# Fitting a nanobody to a DUF4170 domain

How can a binder cover greasy side chains that sit among charged ones? This site on a DUF4170 domain-containing protein from Acetobacteraceae mixes tryptophan, leucine and valine with glutamate, lysine and arginine, across a helix and neighbouring strands. Burying the first group is usually rewarding, while burying the second costs water that must be replaced by polar partners.

Target sequence: MNDPLASREIWVVWGGIFRDTSFTDLEAGTEELHGPFHSLADAEKVWLERMRRMVDIASHRLFVLRAVPAAGNTP

Starting nanobody: QVQLQESGGGLVQPGGSLRLSCAASGSVFSINIMGWYRQAPGKQRELVAAILSNGSTEYADSVKGRFTISRDNAKNTVYLQMNSLKPEDTAVYYCTATNIRRGIKYWGQGTQVTVSS

This is the structural model for those sequences.
Amino acid sequence: MNDPLASREIWVVWGGIFRDTSFTDLEAGTEELHGPFHSLADAEKVWLERMRRMVDIASHRLFVLRAVPAAGNTP
Amino acid sequence: QVQLQESGGGLVQPGGSLRLSCAASGSVFSINIMGWYRQAPGKQRELVAAILSNGSTEYADSVKGRFTISRDNAKNTVYLQMNSLKPEDTAVYYCTATNIRRGIKYWGQGTQVTVSS
Repeated sequence: MNDPLASREIWVVWGGIFRDTSFTDLEAGTEELHGPFHSLADAEKVWLERMRRMVDIASHRLFVLRAVPAAGNTP
Repeated sequence: QVQLQESGGGLVQPGGSLRLSCAASGSVFSINIMGWYRQAPGKQRELVAAILSNGSTEYADSVKGRFTISRDNAKNTVYLQMNSLKPEDTAVYYCTATNIRRGIKYWGQGTQVTVSS
């Protein structure tokens, strides 16, 4: 059976301004999500563009994340 | 942990050239993006150049055509070749390295570049 996502990359850039530099709790209203992107390079470009604008905010952090299909229950 | 060490700054006349180097050490296999920011007195820190994991490059508009970023992956070192330097390029230049999976950006101590006649 062909997996329609086997050859398709889906990337997102996610994060925001966190309440402090432990990066555990996002400040309300600051969450950002960018994507989908179909290559790591496209995600990295957007990550860089957002991070350069927020460079002086120490509690701002963004993550580049690869989306995967939900796990199957049967191997 | 990643440590960054910049070198190559100094005083140069307008129209001159400098080459900055930044060597990364420590957990270097986790680095995706390397780059340079600069900060002039009284100004916000700004991106100068970055090199992405696939080798593609990004530049601030103010340096395009004059500055070139390159990376030696075997040495975990990034370079900034700065040509046709202008007084407005005067700043402390900071190397950066990023682990995008953890969202962590590492910073060097900075190296001063002064363009003055």

Residues are numbered sequentially along each chain, not by an antibody scheme. All structures here are predictions, and every effect on binding is calculated from them rather than measured.

At the start, the nanobody's CDR1 and CDR2 loops and part of its framework lie along the target helix bearing Glu44, Trp47 and Leu48, while CDR3 reaches the strand bearing Arg61 and Val64. Each variant makes one change to the parent sequence, the best design so far.

## Arginine in place of Ser53

Can a positive side chain in CDR2 pair with the target's Glu44?

Result: Computed binding goes down sharply. Ser53 hydrogen-bonds to Glu44 through both its backbone and its hydroxyl, whereas the arginine variant has no reliable docking position. Opposite charge apparently cannot replace that close polar fit.

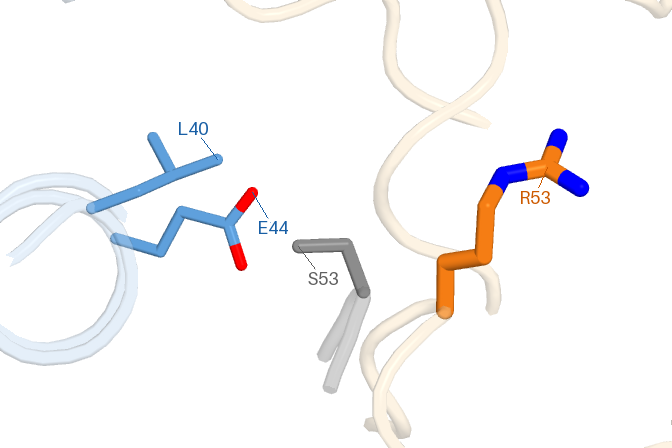
Arginine in place of Ser53, laid onto the parent's pose near target Leu40 and Glu44, with the old side chain gray, the new one orange and the target blue. Dashes in these pictures mark polar contacts in a single prediction; only those that persist from model to model count as bonds in the text.

## Serine in place of Arg102

What happens when this long CDR3 side chain is shortened?

Result: The prediction hardly moves. Arginine and serine both only graze the target's Arg61 and Phe63, so the side chain probably contributes little. The parent keeps Arg102.

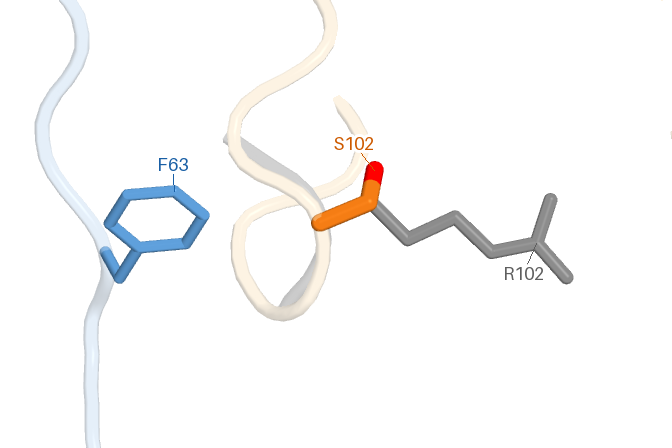
Serine in place of Arg102, beside target Phe63.

## Asparagine in place of Ser53

Can a neutral amide do the hydroxyl's job?

Result: This variant is far inferior by the score. The model cannot place it with confidence, leaving no trustworthy counterpart to serine's bonds with the target's Glu44. Asparagine can donate hydrogen bonds, but presumably with unsuitable geometry here.

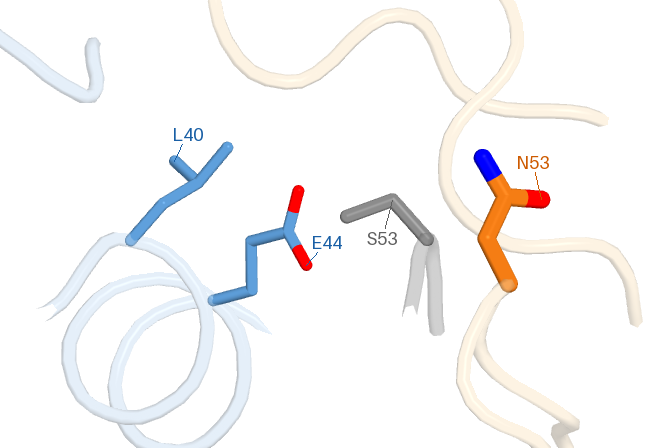
Asparagine in place of Ser53, near target Leu40 and Glu44.

## Phenylalanine in place of Arg101

How does an aromatic ring fare at this CDR3 position?

Result: It comes out ahead in the prediction. Arginine only brushes the target's Phe63 and Val64, while phenylalanine settles against Trp11, Leu40 and Val64. Covering that nonpolar patch is the likely gain, and Phe101 joins the parent sequence.

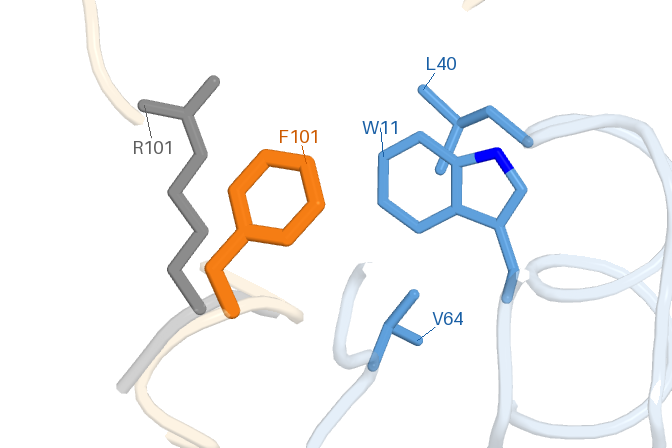
Phenylalanine in place of Arg101, with target Trp11, Leu40 and Val64.

## Leucine in place of Ile100

Does swapping one isomer for another matter in CDR3?

Result: The calculation disfavors leucine. Both residues lie against the target's Glu44, Trp47 and Val64 and bond backbone to backbone with Val64, so contacts do not explain the loss. Isoleucine branches at its beta carbon, next to the backbone, which may better support strand-like pairing.

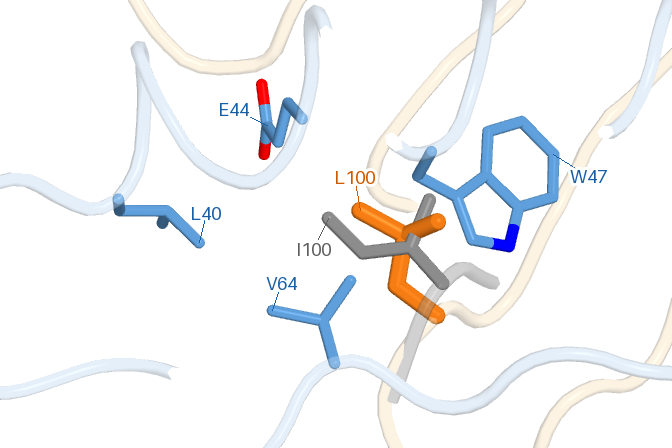
Leucine in place of Ile100, among target Leu40, Glu44, Trp47 and Val64.

## Valine in place of Ile100

What about a side chain one carbon smaller?

Result: Valine is superior by the score. It retains the packing with the target's Trp47 and Val64 and the backbone bond, but no longer presses on Glu44. It may keep the benefit of beta branching with less crowding. Val100 is carried forward.

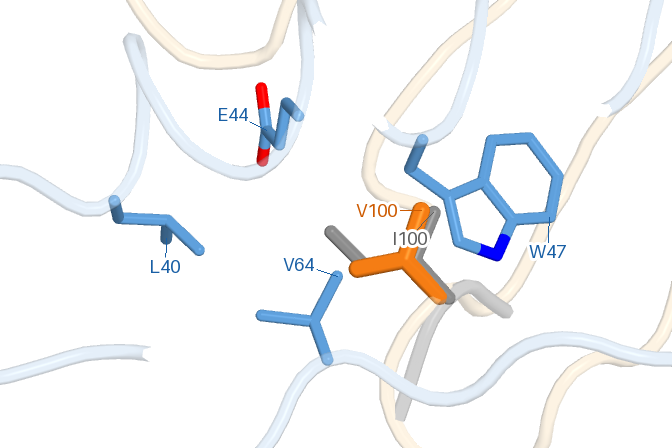
Valine in place of Ile100, among target Leu40, Glu44, Trp47 and Val64.

## Serine in place of Asn32

Does a smaller polar residue alter CDR1's contribution?

Result: Computed binding stays level. Either residue makes only glancing contact with the target's Glu44, suggesting a peripheral role. Asn32 stays.

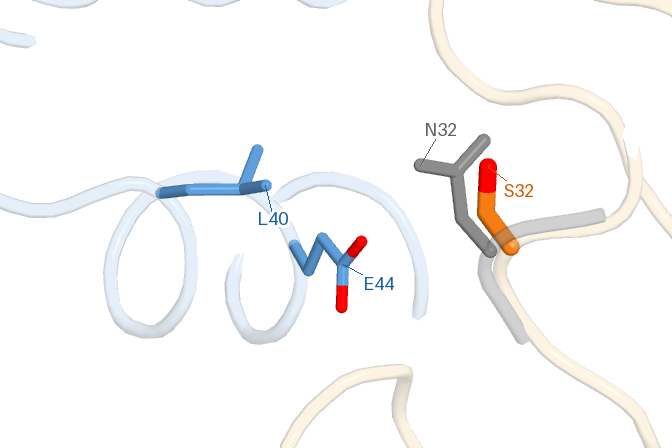
Serine in place of Asn32, near target Leu40 and Glu44.

## Isoleucine in place of Asn54

Does the target's Ala41 prefer a nonpolar neighbour in CDR2?

Result: The variant falls behind in the prediction. Both side chains rest on Ala41, so isoleucine finds no new partner. Asparagine may suit the loop's turn better, though the contacts cannot establish that.

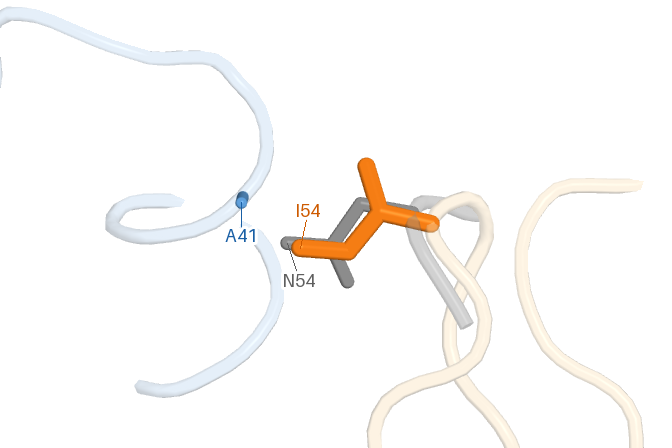
Isoleucine in place of Asn54, beside target Ala41.

## Arginine in place of Lys105

What follows from a broader positive group in CDR3?

Result: The calculation rates the two about equally. Lysine skims the target's Trp47 and Met51, and arginine lies more fully against Met51. The closer contact brings no evident benefit, and Lys105 remains.

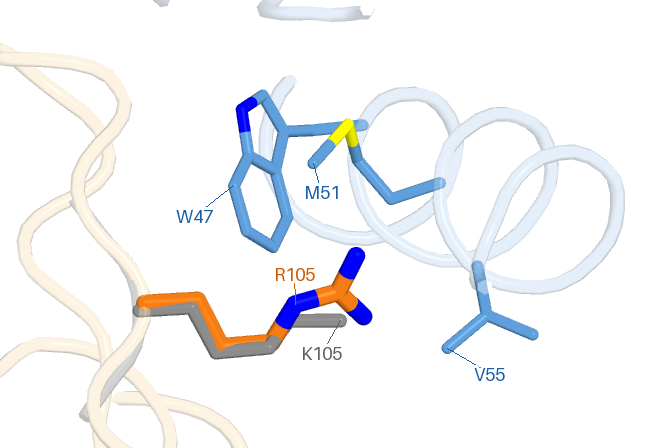
Arginine in place of Lys105, near target Trp47, Met51 and Val55.

## Tyrosine in place of Ile33

How does a ring in CDR1 sit beside the target's Trp47?

Result: Computed binding goes down. Isoleucine touches Glu44 and Trp47, while tyrosine shifts to Trp47 and Leu48. The binder also gains a bond from Arg102's backbone to target Arg61 and contact between Lys105 and target Met51. These additions do not compensate, perhaps because the ring disturbs the fit near Glu44.

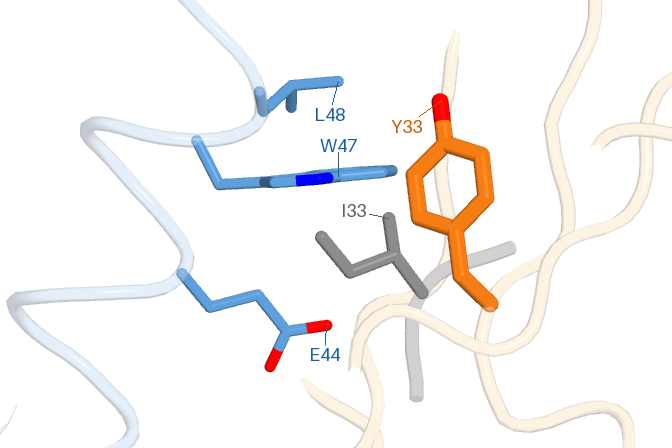
Tyrosine in place of Ile33, with target Glu44, Trp47 and Leu48.

## Tyrosine in place of Ser53

Can a hydroxyl carried on a ring serve the target's Glu44?

Result: Tyrosine is inferior by the score. Serine's hydrogen bonds vanish, and tyrosine finds no lasting contact. The binder's Ile33 also leaves Glu44, although Lys105 now meets target Met51. The loss is milder than with arginine or asparagine, but all three suggest that serine's short reach matters.

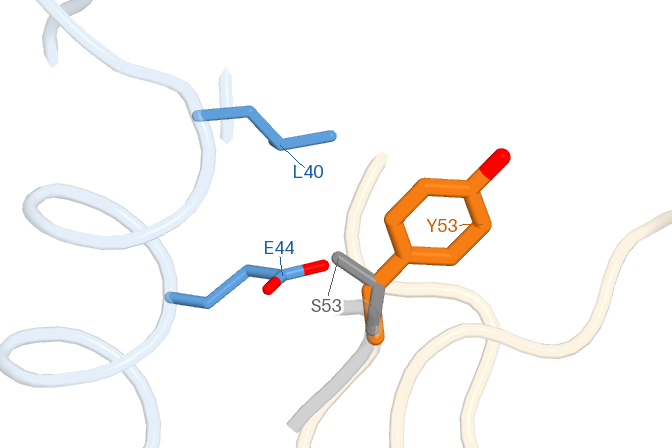
Tyrosine in place of Ser53, near target Leu40 and Glu44.

## Glutamate in place of Leu52

Can an acid in CDR2 make use of the target's Lys45?

Result: The calculation strongly disfavors it. In the current parent, leucine lies against Glu44 and Lys45, whereas the variant yields no dependable complex. Leucine probably covers the hydrocarbon stems of those residues, a job poorly suited to a charged group.

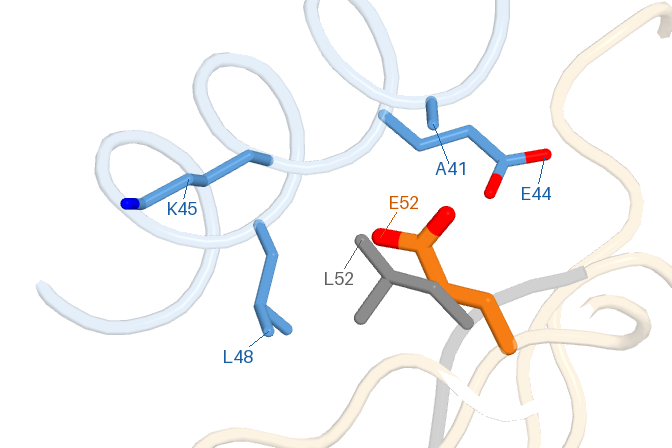
Glutamate in place of Leu52, laid onto the parent's pose near target Ala41, Glu44, Lys45 and Leu48.

## Arginine in place of Ala50

What does a long side chain do at the base of CDR2?

Result: It comes out far behind in the prediction. Arginine touches the target's Leu48 as alanine does, but its neighbours rearrange. The binder's Ile33 moves from Trp47 to Leu48, its Tyr37 loses Val55, and its Leu47 loses Leu48. The bulky, charged group seems to wedge the surfaces apart.

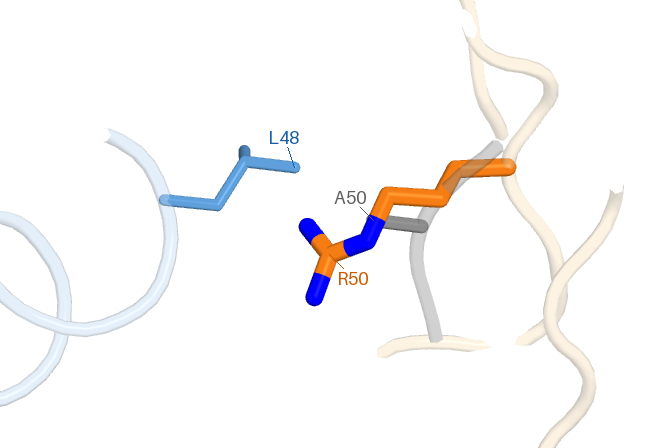
Arginine in place of Ala50, beside target Leu48.

## Glutamine in place of Gly103

What happens when this CDR3 position acquires a side chain?

Result: Computed binding drops steeply. Glycine's backbone bond to the target's Arg61 gives way to glutamine packing against Arg61, Leu62 and Phe63 and bonding to Leu62's backbone. The binder's Arg45 even gains a salt bridge to target Asp56. The new contacts do not explain the drop; the loop may need a shape that glycine adopts most easily.

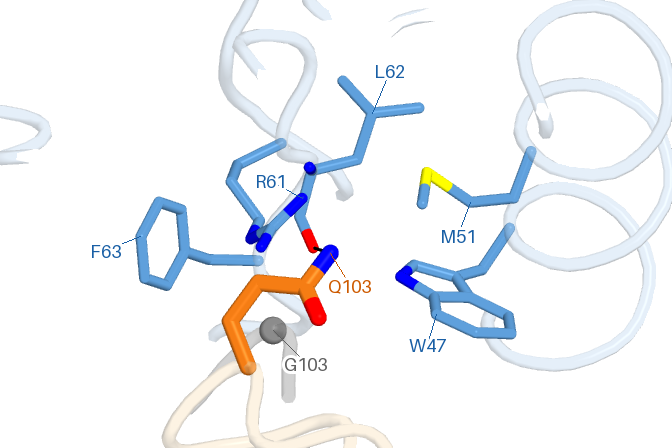
Glutamine in place of Gly103, with target Trp47, Met51, Arg61, Leu62 and Phe63.

## Lysine in place of Leu52

How does a positive charge fare here, near the target's Glu44?

Result: Lysine is far inferior by the score. Leucine's packing on Glu44 and Lys45 is replaced by an uncertain binding arrangement. Since either charge fares badly, nonpolar cover is the likelier requirement.

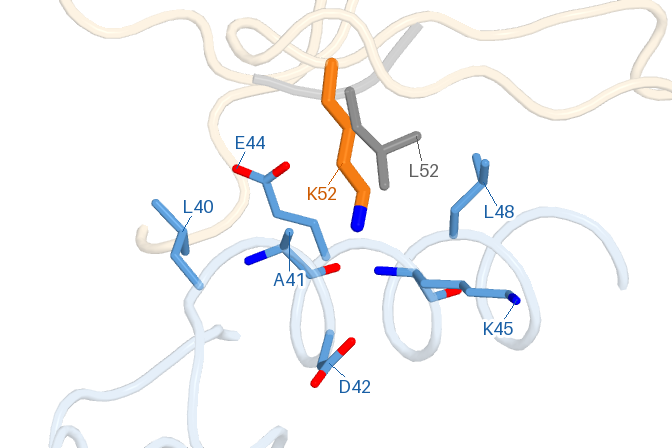
Lysine in place of Leu52, laid onto the parent's pose near target Leu40, Ala41, Asp42, Glu44, Lys45 and Leu48.

## Serine in place of Thr98

What does removing a methyl group do near the start of CDR3?

Result: The calculation favors serine. Both residues touch the target's Trp47, so the contacts leave the gain unexplained. Losing threonine's branch may ease the fit against the ring. Ser98 enters the parent sequence.

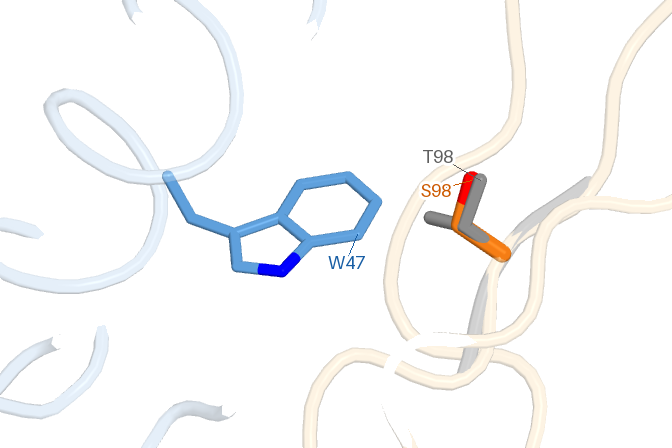
Serine in place of Thr98, beside target Trp47.

## Arginine in place of Asn99

Does a longer side chain reach the target from this CDR3 position?

Result: Predicted binding is essentially unchanged. Neither residue holds a contact with the target. The binder's Asn32 gains a hydrogen bond to target Glu44, without evident benefit, and Asn99 is retained.

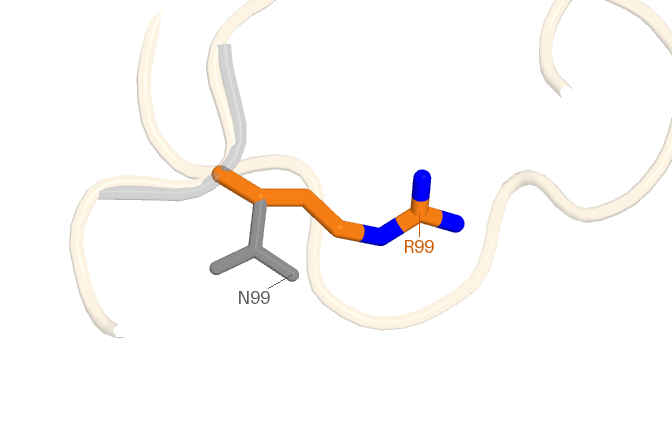
Arginine in place of Asn99, with no target residue close enough to be drawn.

## Glutamate in place of Ser98

How does an acid fare beside the target's Trp47?

Result: It ties with the parent in the prediction. Glutamate touches Trp47 as serine does, and the binder's Val100 gains contact with target Glu44. Small size is therefore unlikely to explain serine's advantage over threonine, while the absence of a beta branch fits both results. Ser98 stays.

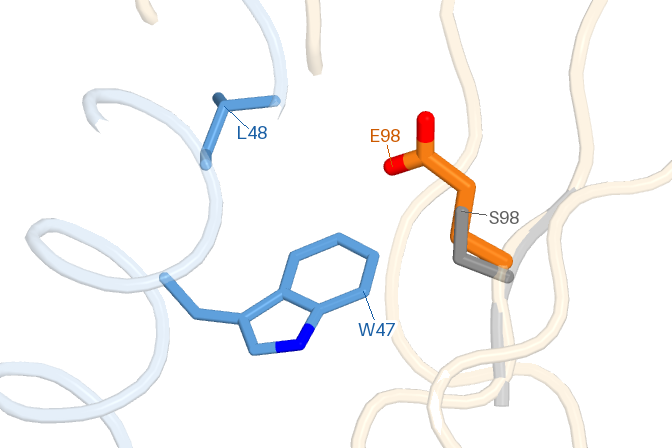
Glutamate in place of Ser98, near target Trp47 and Leu48.

## What this target wants from a binder

The best design carries serine in place of Thr98, valine in place of Ile100 and phenylalanine in place of Arg101. It comes out far ahead of the start in the prediction, with a confidently modelled interface.

Final nanobody: QVQLQESGGGLVQPGGSLRLSCAASGSVFSINIMGWYRQAPGKQRELVAAILSNGSTEYADSVKGRFTISRDNAKNTVYLQMNSLKPEDTAVYYCTASNVFRGIKYWGQGTQVTVSS

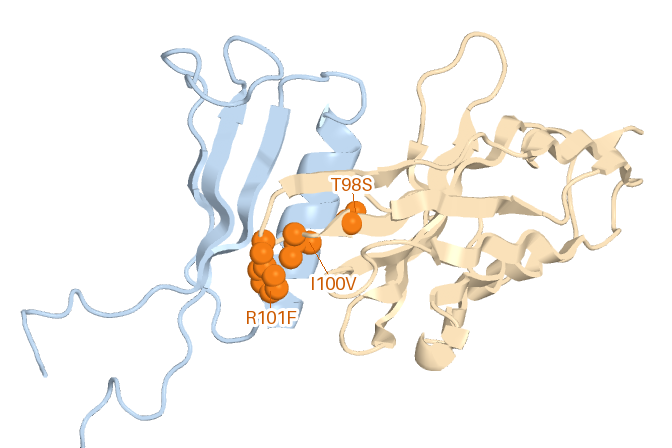
The final complex, with the target pale blue, the binder pale orange and the side chains that differ from the start as orange spheres.

In CDR3, the predictions favor an aromatic ring at 101 over the target's Trp11, Leu40 and Val64, and a compact, beta-branched residue at 100 against Trp47 and Val64, with its backbone paired to Val64. They prefer serine or glutamate to threonine at 98, and glycine at 103, where the backbone bonds to target Arg61.

Along the target helix, they favor keeping the binder's Ser53 bonded to Glu44, Leu52 against Lys45, Ile33 against Glu44 and Trp47, Asn54 in its loop and little Ala50 over Leu48. The binder's Tyr37, Arg45, Leu47, Glu58 and Trp107 cover the target's Leu48, Arg52 and Val55, but no variant tests them. Binder positions 32, 99, 102 and 105 tolerate the changes tried without predicted gain.

The calculations argue against charge at binder position 52, bulk at 33, 50 or 103, and replacing Ser53. They also caution against trusting added contacts alone, since a variant can gain several and still be predicted to bind less well.